The target, an NB-ARC domain-containing protein from Solanoideae: MEHLKLLNDALYMNKSLHLPPEFFRLVRTVKKLTFATTKFPWSEADRLGQLESLEVLKLKENAFMGDTWRPEVGGFSQLQILWIERAELETWEASNLCFPILRHLVLVSCDKLNAVPLELADIPNLHEMQLDNTSKAVKYAKDILNEKNRNFNLSSCM

The starting design, a 63-residue minibinder: MKKLTIEISDDDGDDIKISIDPADLNTDAFHAILLYALKKKSKEKIEKVLKKYGVKNYKVEKN

Predicted starting complex, target first:
Amino acid sequence: MEHLKLLNDALYMNKSLHLPPEFFRLVRTVKKLTFATTKFPWSEADRLGQLESLEVLKLKENAFMGDTWRPEVGGFSQLQILWIERAELETWEASNLCFPILRHLVLVSCDKLNAVPLELADIPNLHEMQLDNTSKAVKYAKDILNEKNRNFNLSSCM
Amino acid sequence: MKKLTIEISDDDGDDIKISIDPADLNTDAFHAILLYALKKKSKEKIEKVLKKYGVKNYKVEKN
């Protein structure tokens, strides 16, 4: 399985969706996951961190709900690209060990996000960050840029 | 038309796309359909599950 997308266009649906426990067993070999407007709780995102083949995670418009995300250390062992778009996330707390081989971080229209974790500067392979319309977190991304030397690119658009 | 889409693609081009009117879904229906898609069941079996749960507005595309 190369890519799984769960995309919900229904802006007026009030039903809460859950991932069945068997889901995480069946997608162990998946390389790319895209969720849009599925409104899962952030606590389920930690279970995505147990997917040993996952290289790309795209979380679009309220794919996960809640103001806080604290991924576990040792998760997302193969994750290279993390894309978070139009999330209502306010607090993101992570160490460099939560995304050990992350290469590219994209934050689009995360206007409630107060910061990016400064320990991301300690991820050896992280060489690109893009922040579009994510104004509160820009200063922390600049601090990460200043701590990293060569081969790091930060782009930001307000 | 507003819909929930489950899309699974593979390197071999063995793709599945299921589009469902979410007004027809409850949790049990969503789980059954998602699990059948992940297990790469035939289009016929997936449509049978959709009908079993009373889902009226759907489209199943499978190679």
């Amino acid at each position: 399985m190369e890519h799984l997308k769960l995309l919900n266009d229904a802006l007026y649906m009030n039903k809460s969706l859950h991932l069945p426990p068997e889901f995480f067993r069946l997608v162990r070999t998946v390389k790319k996951l895209t969720f849009a407007t599925t409104k899962f709780p952030w606590s389920e995102a930690d279970r995505l961190g147990q997917l040993e083949s996952l290289e790309v995670l795209k979380l679009k418009e309220n794919a996960f709900m809640g103001d806080t995300w604290r991924p576990e250390v040792g998760g997302f062992s193969q994750l290279q690209i993390l894309w978070i778009e139009r999330a209502e996330l306010e607090t993101w707390e992570a160490s460099n060990l939560c995304f050990p081989i992350l290469r590219h971080l994209v934050l689009v229209s995360c206007d409630k996000l107060n910061a990016v974790p400064l320990e991301l500067a300690d991820i050896p392979n992280l060489h690109e960050m893009q922040l579009d319309n994510t104004s509160k977190a820009v200063k922390y991304a600049k601090d990460i840029l200043n701590e990293k030397n060569r081969n790091f690119n930060l782009s930001s658009c307000m | 038309m507003k819909k929930l889409t489950i899309e699974i693609s593979d390197d071999d081009g063995d793709d599945i796309k299921i589009s469902i009117d979410p007004a027809d879904l409850n949790t049990d229906a969503f789980h059954a359909i998602l699990l059948y898609a992940l297990k790469k069941k035939s289009k016929e079996k997936i449509e049978k599950v959709l009908k079993k749960y009373g889902v009226k507005n759907y489209k199943v595309e499978k190679n």

The site has two parts. The target's N-terminal strand pairs with the binder's first strand through backbone hydrogen bonds. Beside it, a target loop and helix present Leu17, Pro20, Phe23, Leu26 and Val27, a nonpolar surface covered by the binder's helix. All structures and outcomes here come from computational predictions of the interface, not from measurements.

## Step 1: S9F+P22D

The S9F+P22D change seems to do nothing for predicted binding, and the starting design remains the running best. Binder Phe9 keeps serine's backbone bonds and adds packing on target His3, while loop Asp22 gives up proline's contacts with target Ala10 and Met13. Gain and loss may cancel.

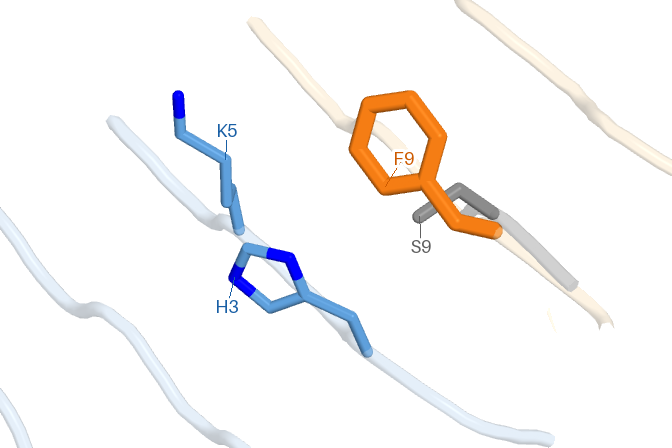
S9F, with the old side chain gray, the new one orange, and target His3 and Lys5 blue. The close-ups each come from a single predicted structure, whose polar contacts are dashed; only those that persist from model to model count as bonds in the text.

## Step 2: T27N+L38V

If T27N+L38V is applied, binding is predicted to go up, making this the running best. In the binder's helix, Thr27 only grazes the target, whereas Asn27 hydrogen-bonds to the backbone of target Ser16 and His18 and rests against Leu17. An amide suits exposed loop backbone, which may explain the gain, though neither mutation is tested alone. The shorter binder Val38 loses target Leu4 but keeps its other partners.

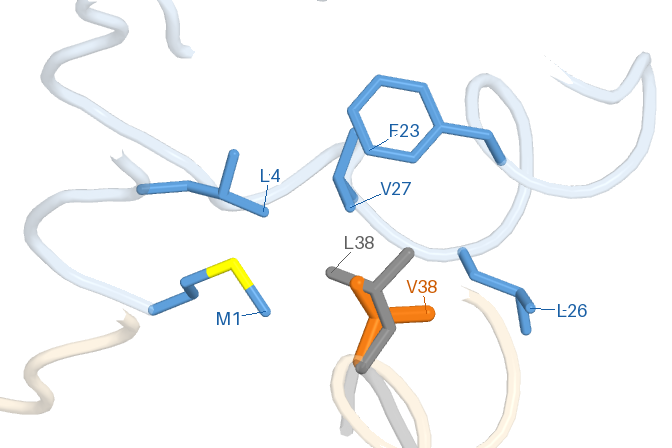
L38V among target Met1, Leu4, Phe23, Leu26 and Val27.

## Step 3: I8V+D11E

Predicted binding after I8V+D11E is about the same, so neither mutation is kept. In the binder's strand, Val8 still reaches target Met1 but no longer Leu4. Binder Glu11, like the aspartate it replaces, holds a negative charge near target Glu2.

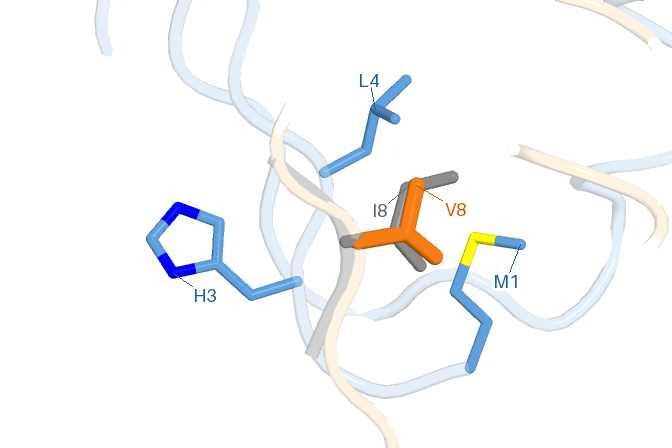
I8V beside target Met1, His3 and Leu4.

## Step 4: I8F+D11Y+P22E+A23I

According to the prediction, the I8F+D11Y+P22E+A23I variant binds far worse than the running best. Binder Phe8 retains target Met1 and Leu4, but binder Val38 loses that methionine, perhaps through crowding by the ring. In the binder's loops, Tyr11 removes a charge repulsion, Glu22 leaves target Ala10, and Ile23 loosens the contact with target Tyr12.

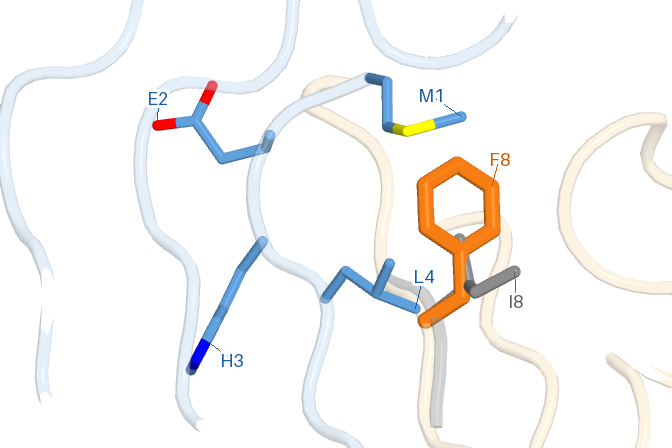
I8F beside target Met1, Glu2, His3 and Leu4.

## Step 5: K2E+L4F+S9F+D15T

If the binder takes on K2E+L4F+S9F+D15T, its engagement is expected to be enhanced, and this becomes the running best. Binder Phe4 reaches beyond target Asn8 to Leu17 and Thr38, and binder Phe9 lies against target His3 and Lys5. Binder Glu2 gains a hydrogen bond to the backbone of target Leu11, and binder Asp11 to that of target Met1 and Glu2. Binder Thr15 makes no lasting contact. Together the mutations appear to secure both ends of the paired strand.

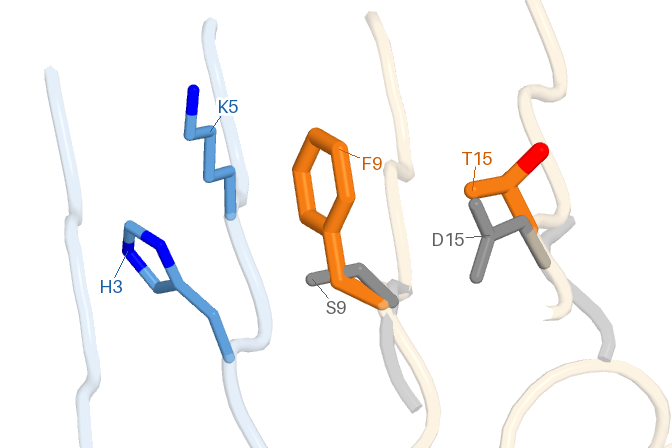
S9F and D15T, with target His3 and Lys5.

## Step 6: E2K+D11E

The E2K+D11E change seems to make no difference to computed binding and is dropped. Binder Lys2 stays against target Ala10 without the bond to Leu11, while binder Glu11 keeps the bond to target Met1 but not Glu2. Both lost hydrogen bonds appear dispensable.

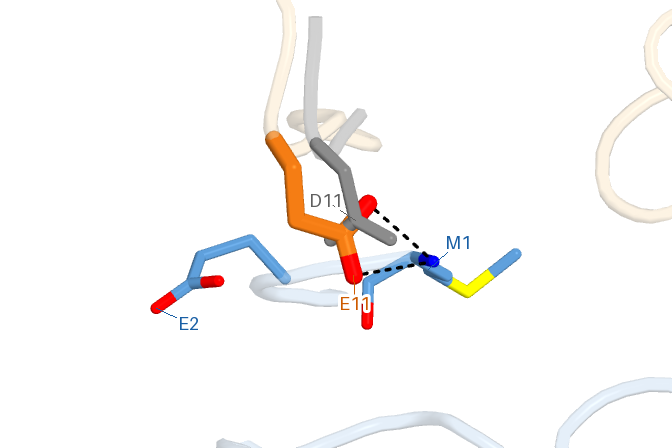
D11E beside target Met1 and Glu2.

## Step 7: I6E+L35Y

If I6E+L35Y is applied, binding is predicted to fall sharply. Binder Ile6 packs against target Leu6, but Glu6 only skims it, and a carboxylate is probably costly in such nonpolar surroundings. On the binder's helix, Tyr35 abandons target Pro20 and Glu22 for Leu26. Either mutation could be responsible.

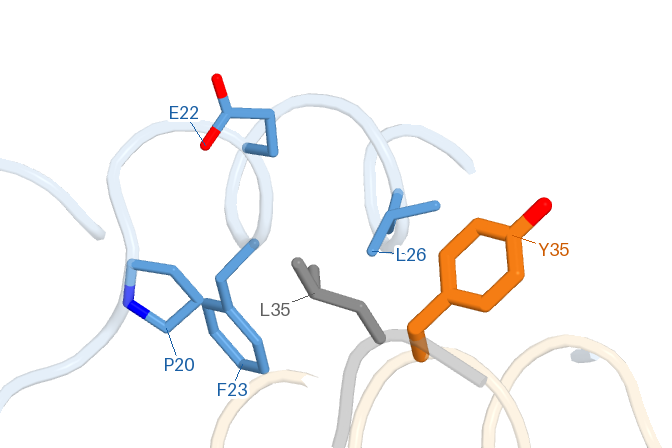
L35Y among target Pro20, Glu22, Phe23 and Leu26.

## Step 8: E7M+F30Y

Modelled binding after E7M+F30Y is much weaker. The backbone of binder residue 7 switches from target Lys5 to Leu7, suggesting disturbed strand pairing. In the binder's helix, Tyr30 hydrogen-bonds to target Asn8 but loses Leu19, so a hydroxyl may fit this largely nonpolar site poorly.

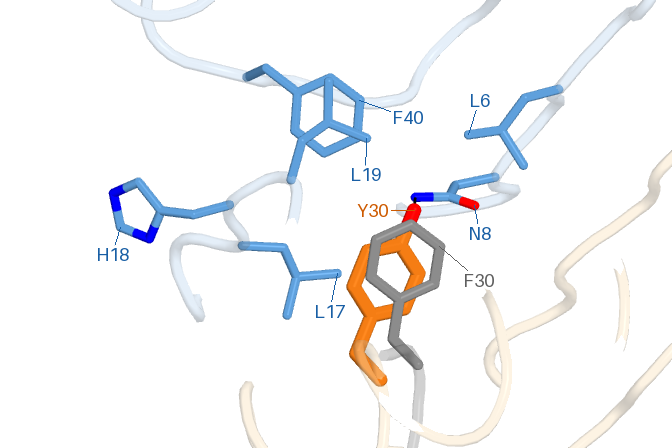
F30Y among target Asn8, Leu17, Leu19 and Phe40.

## Step 9: E2L+T5S+I6E+F9L

The prediction has E2L+T5S+I6E+F9L binding far worse than the running best. The binder shifts, and all four positions disengage, losing backbone bonds to target Glu2, His3 and Leu7. Threonine and isoleucine are β-branched residues that favor strands, so replacing them may undermine the pairing.

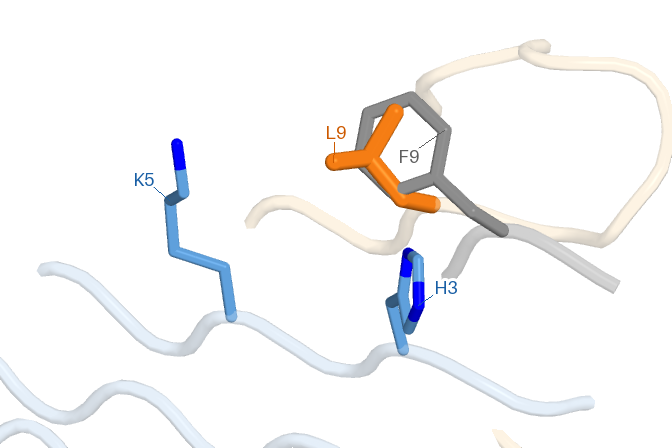
F9L, with target His3 and Lys5.

## Step 10: K3S+E7Q+F9L+D10E

With K3S+E7Q+F9L+D10E, engagement is expected to be preserved, and the running best stands. Binder Ser3, Gln7 and Leu9 all keep their backbone bonds, which need no particular side chain. Binder Leu9 trades packing on target His3 and Lys5 for Glu2, while binder Glu10 stays peripheral.

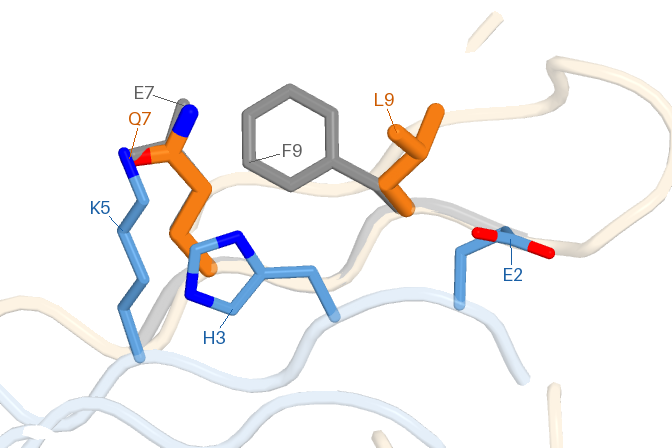
F9L and E7Q beside target Glu2, His3 and Lys5.

## Step 11: E7Y+N26F+L35Q+V38A

The E7Y+N26F+L35Q+V38A change seems to hurt predicted binding badly. Binder Ala38 falls short of target Phe23, Leu26 and Val27, and the polar binder Gln35 moves from target Pro20 and Glu22 to Leu26. Binder Tyr7 adds target Leu7, while binder Phe26 has no stable partner. Thinner hydrophobic packing under the helix is a plausible cause.

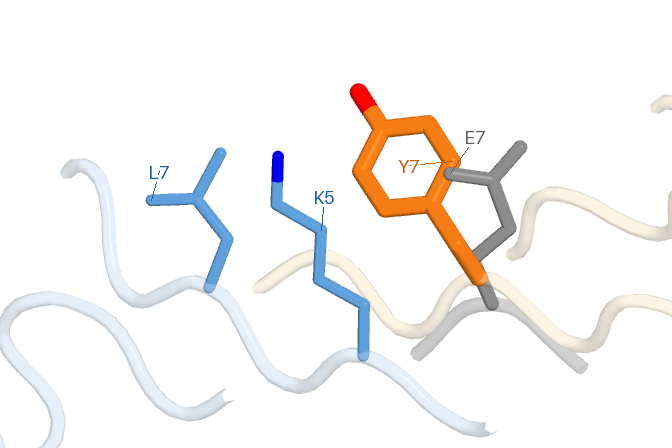
E7Y beside target Lys5 and Leu7.

## Step 12: I8V+Y58F

If I8V+Y58F is applied, computed binding stays flat, and the pair is set aside. Binder Val8 again loses target Leu4, but binder Val38 picks it up, possibly compensating. Binder position 58 has no lasting target contact with either ring.

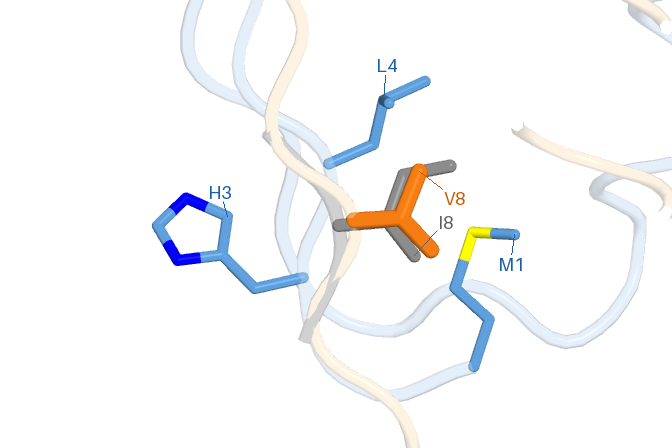
I8V near target Met1, His3 and Leu4.

## Step 13: E2K+F4L+I6L+P22K

Predicted binding after E2K+F4L+I6L+P22K is weaker. Binder Leu4 touches target Leu6 and Asn8 but lacks the ring's reach to Leu17 and Thr38. Binder Lys2 loses its bond to target Leu11, and binder Lys22 hardly meets target Ala10. Added packing of binder Leu6 on target Leu4, along with new salt bridges elsewhere, apparently cannot compensate.

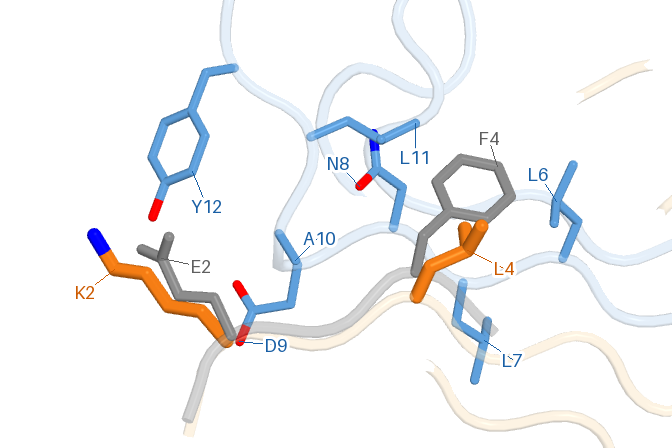
F4L and E2K along target Leu6 through Tyr12.

## Step 14: E2K+F9I+D11E+V38L

According to the prediction, E2K+F9I+D11E+V38L binds much like the running best, which is retained. Binder Leu38 regains target Leu4, and binder Ile9 keeps target His3 but not Lys5. Binder Lys2 and Glu11 shed the same bonds as in step 6. The target's nonpolar patch appears to accept leucine as well as valine.

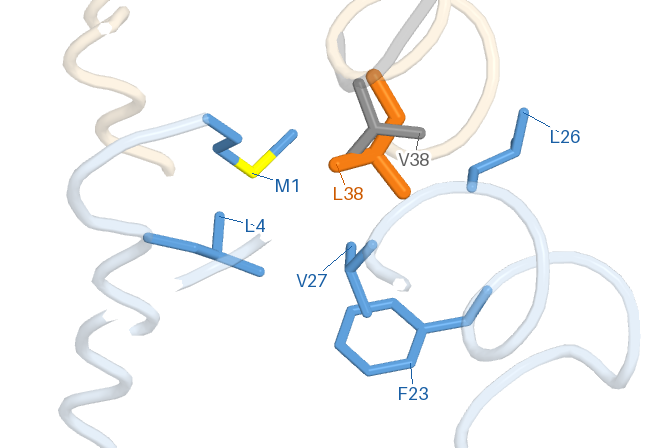
V38L among target Met1, Leu4, Phe23, Leu26 and Val27.

## Step 15: L25E+V38Y

If the binder takes on L25E+V38Y, its engagement is expected to be severely impaired. Binder Tyr38 loses target Phe23, reaching instead to Val30 and hydrogen-bonding to the Leu26 backbone, as though too large for valine's place. Binder Glu25 stays at the margin, though its new charge may also matter.

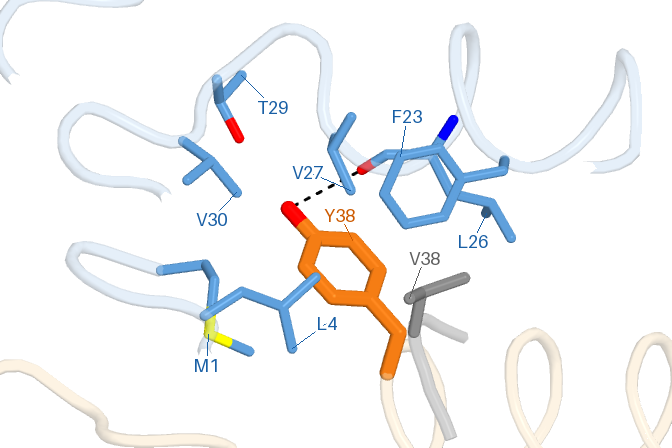
V38Y among target Met1, Phe23, Leu26, Val27 and Val30.

## Step 16: E2K+K39R

The E2K+K39R change seems to leave modelled binding unaltered and is not kept. Binder Arg39 leans on target Leu26 just as lysine does, consistent with their similar long, positive side chains. Binder Lys2 again forgoes the bond to target Leu11.

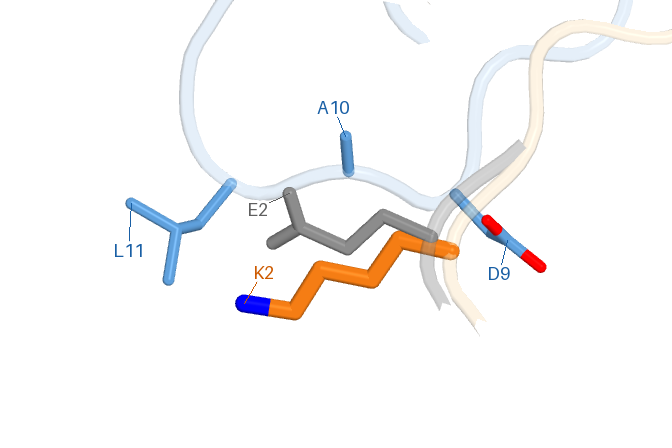
E2K beside target Asp9, Ala10 and Leu11.

## Step 17: I6T+E7F+L35V+K39H

If I6T+E7F+L35V+K39H is applied, binding is predicted to drop steeply. The binder's strand slides out of register: Thr6 pairs with target Asp9, and binder Phe7 leaves target Lys5 for Asn8 and Leu17. Binder Val35 loses target Pro20, while binder His39 keeps target Leu26. The shift cannot be assigned to one mutation.

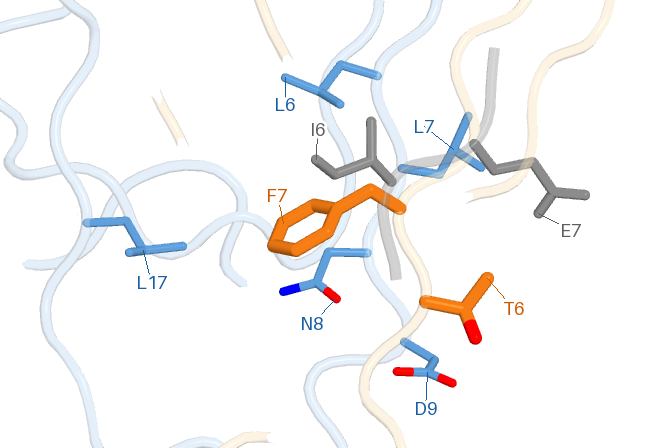
E7F and I6T, with the old binder laid onto the new pose, near target Leu6 through Asp9 and Leu17.

## The design and its site

The overall best, from step 5, carries K2E+L4F+S9F+D15T+T27N+L38V: MEKFTIEIFDDDGDTIKISIDPADLNNDAFHAILLYAVKKKSKEKIEKVLKKYGVKNYKVEKN

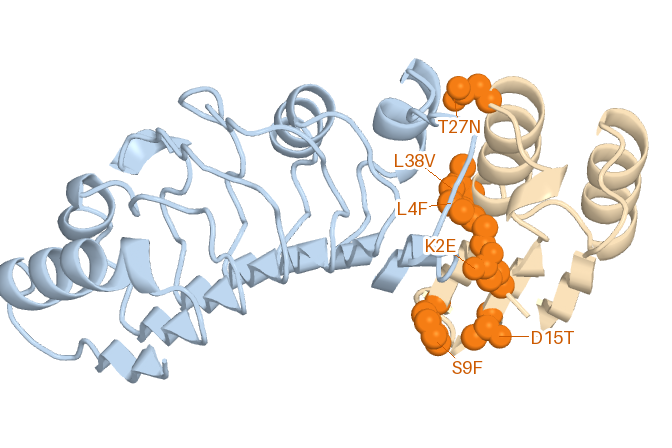
The final complex, with the target pale blue, the binder pale orange and the mutated side chains as orange spheres.

The predictions favor a binder whose residues 3 to 9 pair in register with the target's strand. Along that stretch they favor Phe4 for its reach, Ile6 against target Leu6, and isoleucine or valine at 8. On the binder's helix they favor an amide at 27 and His31 to bond with the target's loop backbone, with nonpolar Phe30, Leu34, Leu35 and valine or leucine at 38 covering the hydrophobic surface. Binder positions 2, 3, 9, 11 and 39 tolerate some variation.

Because mutations come in groups, the cautions are inferences. The predictions disfavor binders with a polar residue at 6, a large hydrophobic one at 7, a ring at 8, tyrosine at 30, a replacement for Leu35, or a very small or bulky side chain at 38.